Mutations in a minibinder designed against CynR

The target is the HTH-type transcriptional regulator CynR from Burkholderiales.

Target sequence: MRFKLRQMEAFRAVMLTGSMNGAAKLLFVSQPAISRLIAHTEQSLGLQLFERDKGKLTPTPEAHRLFQEVGALFDEALRIDELARDLAERPEGALTLCSSPSLALNFVPPVIAQYLELYPNVRLKYHTTLLADMAHELLGRKAELAVSVLPIDHPNLVVEPLATGEMVCILPQGHPLASRPAVGLAELAECRLILYSRNIPFGQLVAAAFQRANVSWTAAVDIVRAELACALVRVGAGVAIVDQFSVGQQGWPGVVTRPLRESIPLSLSLVRSRFERPSRQVQRFVRLIKEHARASLGTGP

Starting binder sequence: MTEEEKRKELDHLANISEIQAEENGEDGLRIASMIRNGVSIEEVIKEAEIVAKNSKAFGKYMVKELRKLL

This is the structural model for those sequences.
């Protein structure tokens, strides 16, 4: 390597502090040692990284471009250091999960809370990911397990059914339609509608249901996240169709949830890489989320 | 909390206790059996407290959750 790690470290320190002296202080070495490291770095690379202009040390355009990549490298080194600390402090290891965003509101968090109480020595990482990115997350080992609210078919993924659900109607408390055991799409079309944008899969499912019912509709507000619909309905801005997982069992304060007369089914699945056996930590989570689904949704397989 | 809600939660906790048998052996099975056989919540708590004394997170979890049902 023409750009050695010690040279990258010295270069990074000068960029961060703005001076050779500042870099020397940051790295606990002499200023002449930093200056020699920088001079050797420039010679090895055949690049000028710094100009001295009227006594001021100025990075070149090449230095700025290199600094972006050197910064990314040292961010990775910090993540490795954190992993090493976790291994020393968390002897049972780690579990990294991802899920569809709507499942992060009410469905997944109770399982994570339970997991942390039952397995306190495991470090758990959790983030959301969109369907389009889920294969990349799992095959790139950025997550060990995903929970999806949308169908996924990929040759290198294992997909296991978890549960089924439905789209539901949400209304402000006291709305005339809230007195009904279920609400039809035709009735909703007469209201001020808050709907998922047709540019996203949930919006496409809802639009298809209106088309199948031969109901004309116009959305007053397009949203991409169910929590926005809940917030708008709560203040009386309209009525909405959202997935039941975003509402949860208790619903949202000031918002009434009702089934739709027309079925718009949803399916939840567990997704993982075909090329990896599930870790002990993944297996623990799978057992808990399956029981959670049974207890909260009443589903099998 | 209604009696039906209590029964659902006890069923859930019995299933959790059975899942724990993979790692806690007879303790998980015994507690699950006690719940399913209708042993009083107070008696199940006493058993879970014995499990918790062995520094088992499972026992502590069960004591906490069962006490919510009293």
């Amino acid at each position: 390597m023409r750009f050695k790690l010690r040279q990258m470290e010295a270069f990074r320190a000068v960029m961060l502090t703005g001076s050779m002296n500042g870099a020397a202080k940051l790295l606990f070495v002499s200023q002449p040692a930093i200056s020699r490291l920088i001079a050797h770095t420039e010679q090895s690379l055949g690049l000028q990284l710094f100009e001295r202009d009227k006594g001021k040390l100025t990075p070149t355009p090449e230095a700025h471009r290199l600094f972006q990549e050197v910064g990314a490298l040292f961010d990775e080194a910090l993540r490795i250091d954190e992993l090493a600390r976790d291994l020393a402090e968390r002897p049972e290891g780690a579990l990294t999960l991802c899920s569809s965003p709507s499942l992060a509101l009410n469905f997944v968090p109770p399982v994570i809370a339970q997991y942390l109480e039952l397995y306190p020595n495991v470090r758990l990482k959790y983030h959301t990911t969109l369907l389009a990115d889920m294969a990349h997350e799992l095959l790139g080992r950025k997550a060990e397990l995903a929970v999806s609210v949308l169908p996924i078919d990929h040759p290198n993924l294992v997909v296991e059914p978890l549960a089924t659900g439905e789209m539901v109607c949400i209304l402000p408390q006291g709305h005339p339609l809230a007195s009904r055991p279920a609400v039809g799409l035709a009735e909703l079309a007469e209201c001020r509608l808050i709907l998922y944008s047709r540019n996203i899969p949930f919006g496409q499912l809802v639009a298809a249901a209106f088309q199948r019912a031969n109901v004309s509709w116009t959305a007053a507000v397009d949203i991409v996240r169910a929590e926005l619909a809940c917030a708008l309905v709560r203040v009386g801005a309209g009525v909405a169709i959202v997935d039941q997982f975003s509402v949860g069992q208790q619903g949202w304060p000031g918002v009434v949830t009702r089934p739709l007369r027309e079925s718009i089914p949803l399916s939840l699945s567990l997704v993982r890489s075909r090329f990896e056996r599930p870790s002990r930590q993944v297996q623990r989570f799978v057992r808990l989320i399956k029981e959670h689904a049974r207890a909260s949704l009443g589903t099998g397989p | 909390m209604t009696e039906e809600e209590k029964r659902k939660e006890l069923d859930h906790l019995a299933n959790i206790s059975e899942i724990q048998a993979e790692e806690n052996g007879e303790d998980g099975l015994r507690i699950a059996s006690m719940i399913r056989n209708g042993v009083s919540i107070e008696e199940v708590i006493k058993e879970a407290e014995i499990v918790a004394k062995n520094s088992k997170a499972f026992g502590k979890y069960m004591v906490k959750e069962l006490r919510k049902l009293l």

Structures and outcomes alike come from computer prediction, and none is confirmed by experiment.

1. The mutation Gln20 to Met, in the binder's first helix, comes out ahead in the prediction. Glutamine lies against target Leu118 and hydrogen bonds to Tyr119, whereas methionine gives up the bond and packs against both residues. A flexible, nonpolar side chain probably suits this hydrophobic patch better than an amide does. The mutant becomes the parent sequence.

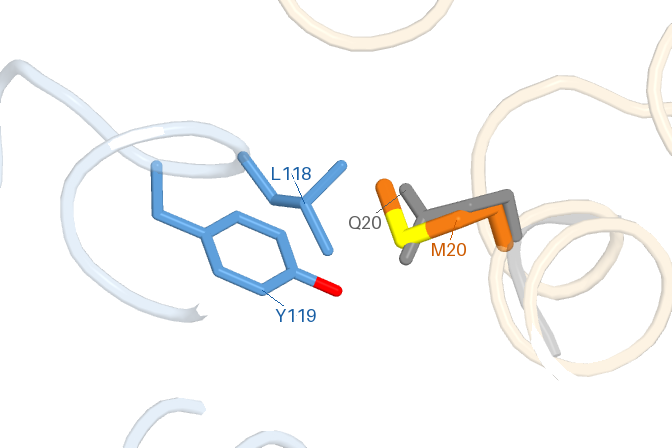
Gln20 to Met, with the old side chain in gray, the new one in orange, and target Leu118 and Tyr119 in blue. In every panel, a dashed line is a polar contact in that particular model; some don't hold up in repeat predictions, and the text doesn't count them.

2. Ile19 to Val in the first helix, combined with Lys64 to Leu in the fourth, ranks far lower, and neither mutation is kept. In the parent sequence, Ile19 rests on target Arg287 and Glu291, and Lys64 forms a salt bridge with target Glu117. The mutant cannot be placed reliably on the target. Reduced packing and the lost charge are both plausible causes, but their effects cannot be separated.

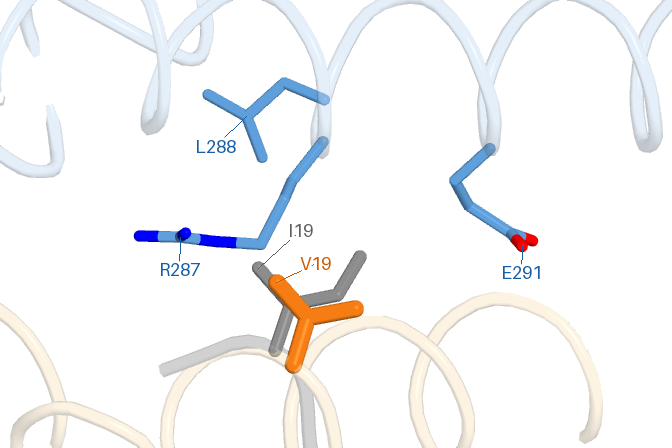
Ile19 to Val, with target Arg287, Leu288 and Glu291.

3. Asp11 to Tyr, in the first helix, leaves the ranking about level. A salt bridge with target Arg294 gives way to packing against the same arginine. Aromatic rings often lie favorably along arginine side chains, so one interaction may compensate for the other. The parent sequence retains Asp11.

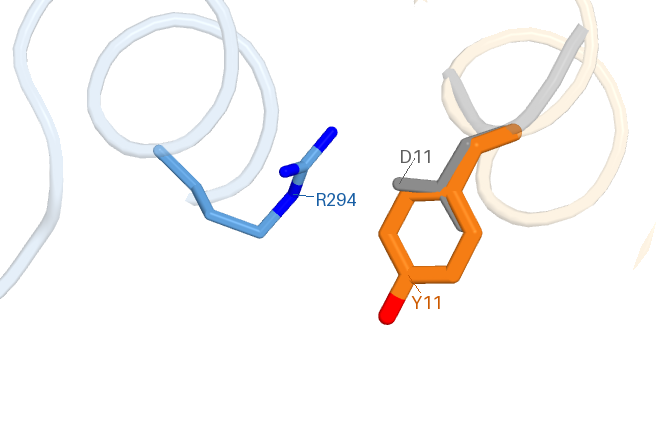
Asp11 to Tyr, beside target Arg294.

4. For Ser40 to Asp, in a binder loop, the predicted effect is neutral. Neither residue makes lasting contact with the target, so the added charge presumably has no partner there. Ser40 stays.

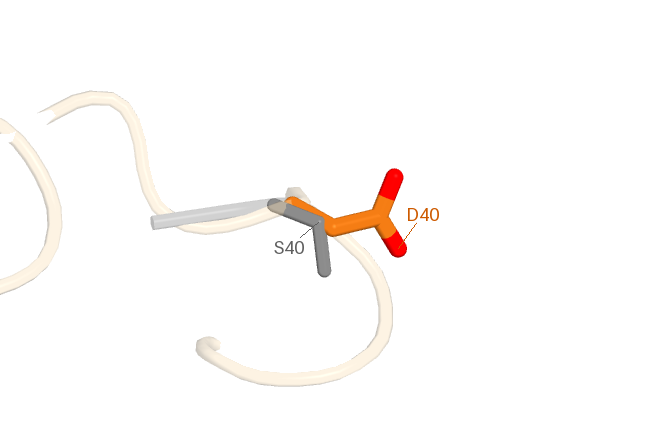
Ser40 to Asp, with no target residue near enough to draw.

5. Glu23 to Asp, in the first helix, ranks higher. Glutamate forms salt bridges with target Arg280 and Arg284. Aspartate preserves them while also packing against target Tyr119 and hydrogen bonding to it. The side chain is shorter by one methylene group, which appears to put its carboxylate within reach of the tyrosine and the arginines together. Asp23 enters the parent sequence.

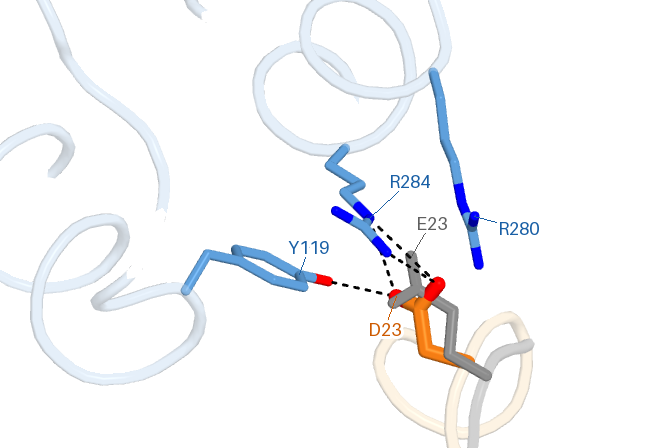
Glu23 to Asp, with target Tyr119, Arg280 and Arg284.

6. Glu42 to Lys, in the third helix, ranks about the same as the parent sequence and is not adopted. The position has no stable contact with the target before or after the mutation, which probably explains why even a reversal of charge is tolerated.

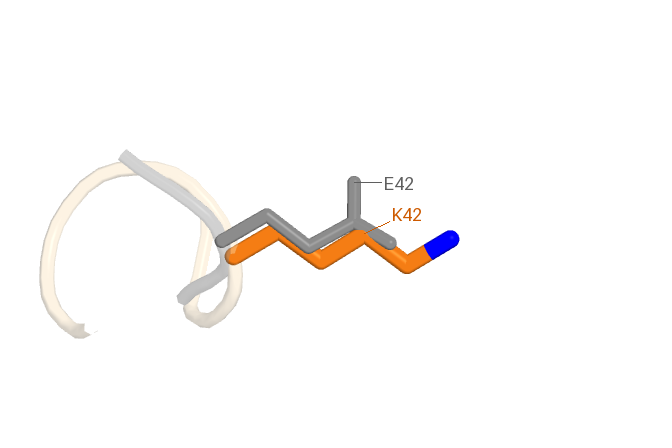
Glu42 to Lys, with no target residue within drawing range.

7. Ser17 to Ala in the first helix and Gly28 to Ala in the second together have a positive predicted effect. Contacts do not explain it, since neither position engages the target steadily in either form. Alanine favors helices more than serine or glycine does and may stabilize the binder's own fold, although the contribution of each mutation is unknown. Both are carried forward.

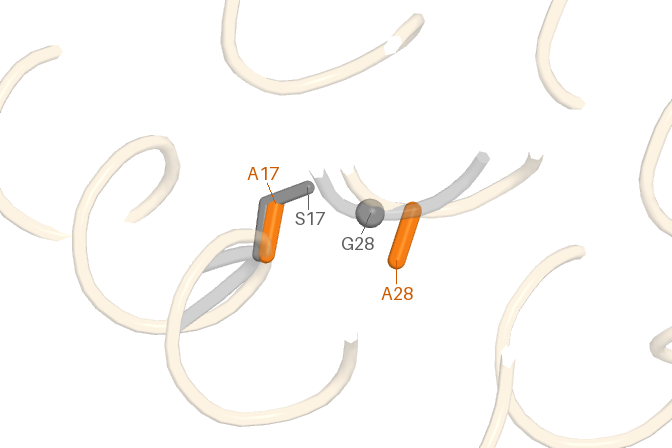
Ser17 to Ala and Gly28 to Ala, with no target residue close enough to show.

8. Asp23 to Glu, which restores the starting residue, comes out behind in the prediction. This time glutamate holds on to target Tyr119 and Arg284 but loses the salt bridge with Arg280. In the earlier background it reaches Arg280 and misses Tyr119, which suggests that the longer side chain has difficulty satisfying all these partners at once. Asp23 remains.

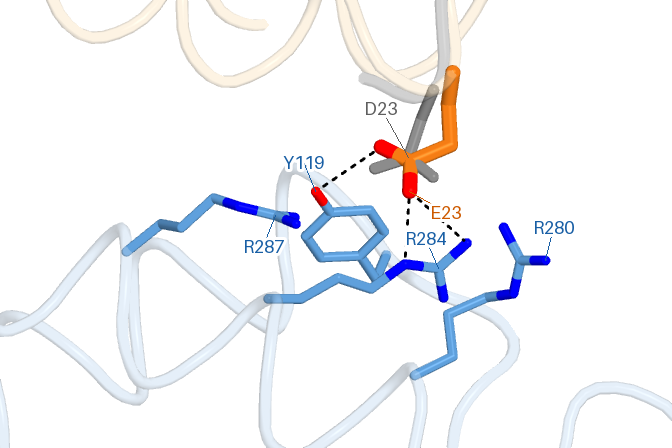
Asp23 to Glu, with target Tyr119, Arg280, Arg284 and Arg287.

9. The predicted effect of Lys64 to His, in the fourth helix, is negative. Lysine pairs with target Glu117, while histidine finds no regular partner on the target. Being shorter and mostly uncharged at neutral pH, it is probably a poor substitute in this salt bridge. The parent sequence keeps Lys64.

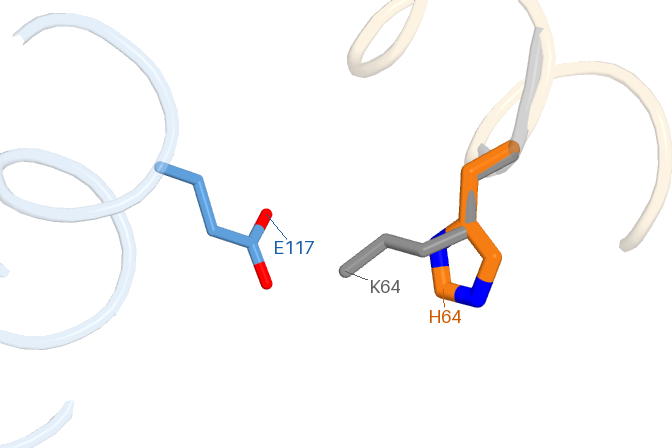
Lys64 to His, with target Glu117.

10. A mutant carrying Asp11 to Glu in the first helix and Tyr61 to Ser in the fourth falls far behind in the prediction and is discarded. At position 11, the salt bridge with target Arg294 dwindles to a glancing contact. Tyr61 hydrogen bonds to target Gln114 and lies across Gln114, Glu117 and Leu118, whereas serine only grazes the last two. Because position 11 tolerates tyrosine, loss of the ring at 61 is the likelier cause, though this mutant does not isolate it.

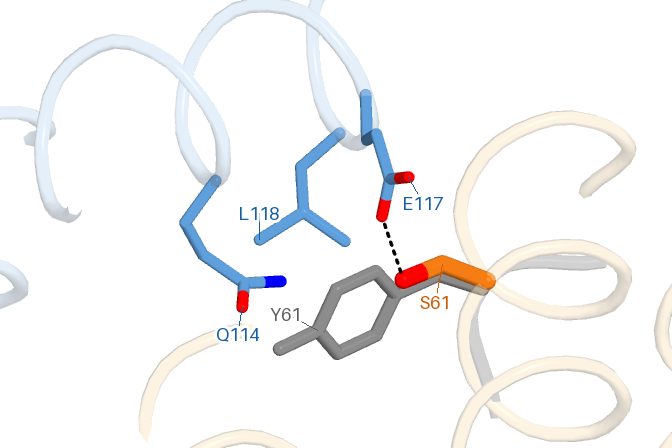
Tyr61 to Ser, with target Gln114, Glu117 and Leu118.

11. Asp23 to Ser ranks far lower. The small, neutral side chain forms no salt bridges and only brushes target Tyr119 and Arg284. Binder Glu22 leaves target Arg287 to pair with Arg280 and Arg284, and binder Ile19 gains contact with target Leu288. These adjustments apparently cannot replace a carboxylate at position 23, and the aspartate is retained.

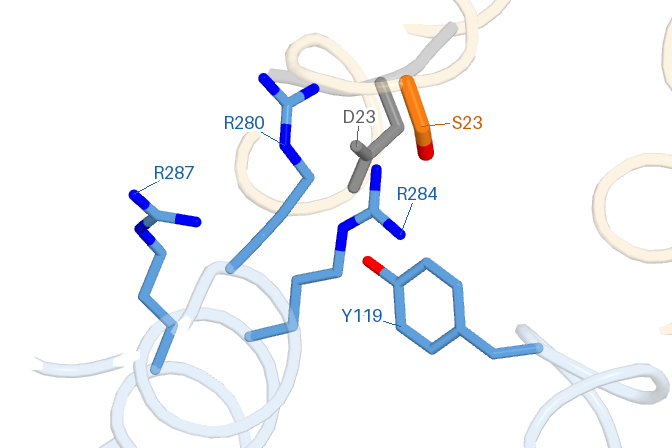
Asp23 to Ser, with target Tyr119, Arg280, Arg284 and Arg287.

12. With Met20 to Gly, the binder comes out behind in the prediction. Removing the side chain abolishes its packing against target Leu118 and Tyr119. Along the same helix, binder Ile16 loses contact with target Glu291, while binder Ile19 picks up target Leu288. The uncovered hydrophobic patch is a likely cause, and glycine may also loosen the helix. Met20 stays.

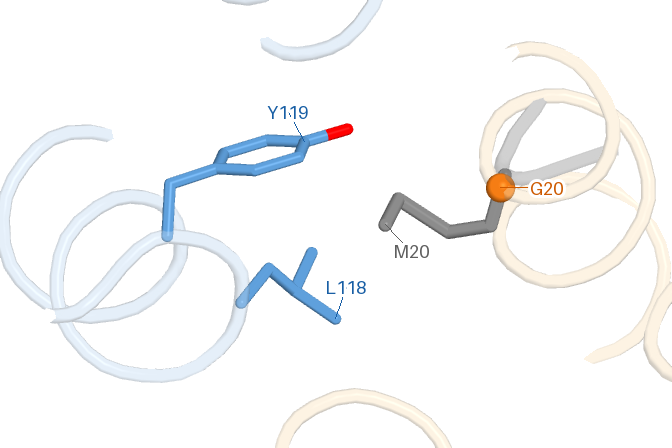
Met20 to Gly, with target Leu118 and Tyr119.

13. Tyr61 to Arg has a strongly negative predicted effect. The prediction yields no dependable arrangement of the complex, so the new contacts are unknown. Arginine could in principle pair with target Glu117, but the broad ring of tyrosine seems better suited to the surface formed by target Gln114, Glu117 and Leu118. The parent sequence is unchanged.

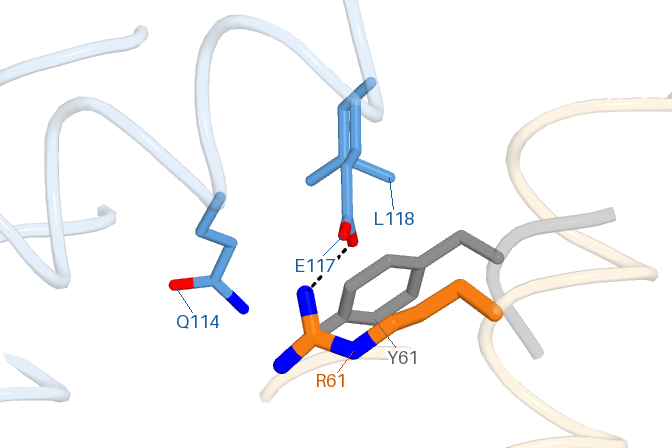
Tyr61 to Arg, with target Gln114, Glu117 and Leu118.

14. His12 to Asn, in the first helix, ranks lower. Histidine hydrogen bonds to target Glu291 and sits against Glu291 and Ala295. Asparagine bonds to target Arg294 instead, and binder Asp11 loses its salt bridge with that arginine. A new salt bridge between binder Glu22 and target Arg287 seems insufficient to offset these losses, and His12 is kept.

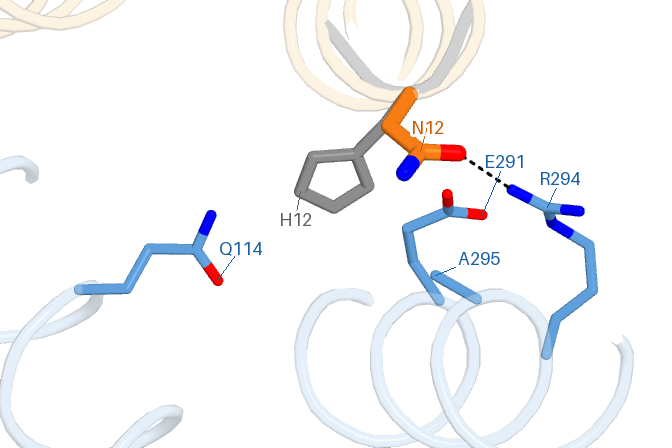
His12 to Asn, with target Gln114, Glu291, Arg294 and Ala295.

15. Glu22 to Arg and Asp23 to Leu, neighbors in the first helix, put the mutant far behind in the prediction. In the parent sequence, Glu22 lies against target Arg287, and Asp23 engages target Tyr119, Arg280 and Arg284. The mutant's placement is too uncertain to assign contacts. Removing both acids and adding a positive charge beside the target's arginines probably turns attraction into repulsion, although neither mutation is tested alone. Both are rejected.

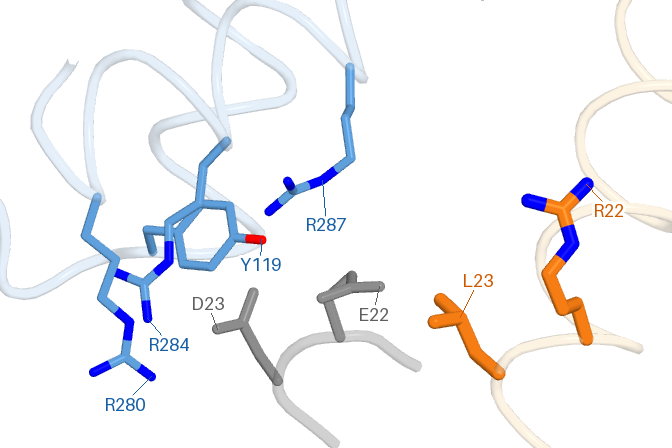
Glu22 to Arg and Asp23 to Leu, overlaid on the pose of the parent sequence, with target Tyr119, Arg280, Arg284 and Arg287.

The best design overall carries Ser17 to Ala, Gln20 to Met, Glu23 to Asp and Gly28 to Ala. It ranks far higher than the starting binder, and its interface is predicted with confidence.

Final binder sequence: MTEEEKRKELDHLANIAEIMAEDNGEDALRIASMIRNGVSIEEVIKEAEIVAKNSKAFGKYMVKELRKLL

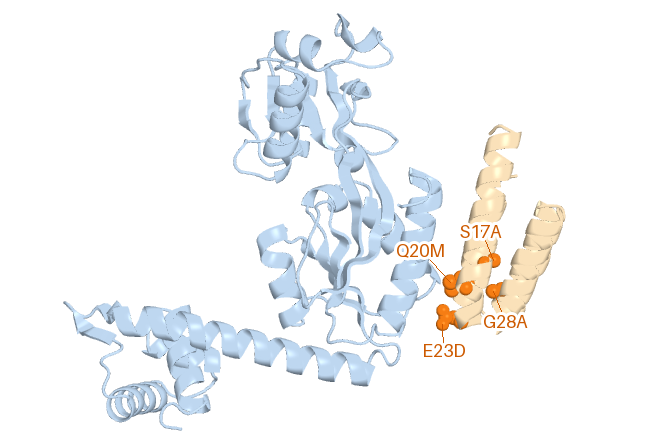
The whole final complex, with the target in pale blue, the binder in pale orange, and side chains that differ from the start as orange spheres.

The predictions favor a binder that meets CynR with its first and fourth helices. On the first, they favor a short acid at position 23, where aspartate engages target Tyr119, Arg280 and Arg284 together, and a nonpolar side chain at 20, where methionine covers target Leu118 and Tyr119. Histidine is preferred to asparagine at 12, against target Glu291 and Ala295. Binder Asn15, Ile16, Ile19 and Glu22 line the same face, but their individual importance is untested. On the fourth helix, the preference is for tyrosine at 61, across target Gln114, Glu117 and Leu118, and a long, positive lysine at 64, opposite target Glu117.

Away from the interface, alanines at binder positions 17 and 28 are favored as a pair, and the mutations tried at 40 and 42 make little difference. Position 11, facing target Arg294, accepts either aspartate or tyrosine. The predictions disfavor lengthening or neutralizing the acid at 23, stripping the side chain from 20, replacing the ring at 61 and giving up the charge at 64. Positive charge facing the target's cluster of arginines is probably also best avoided.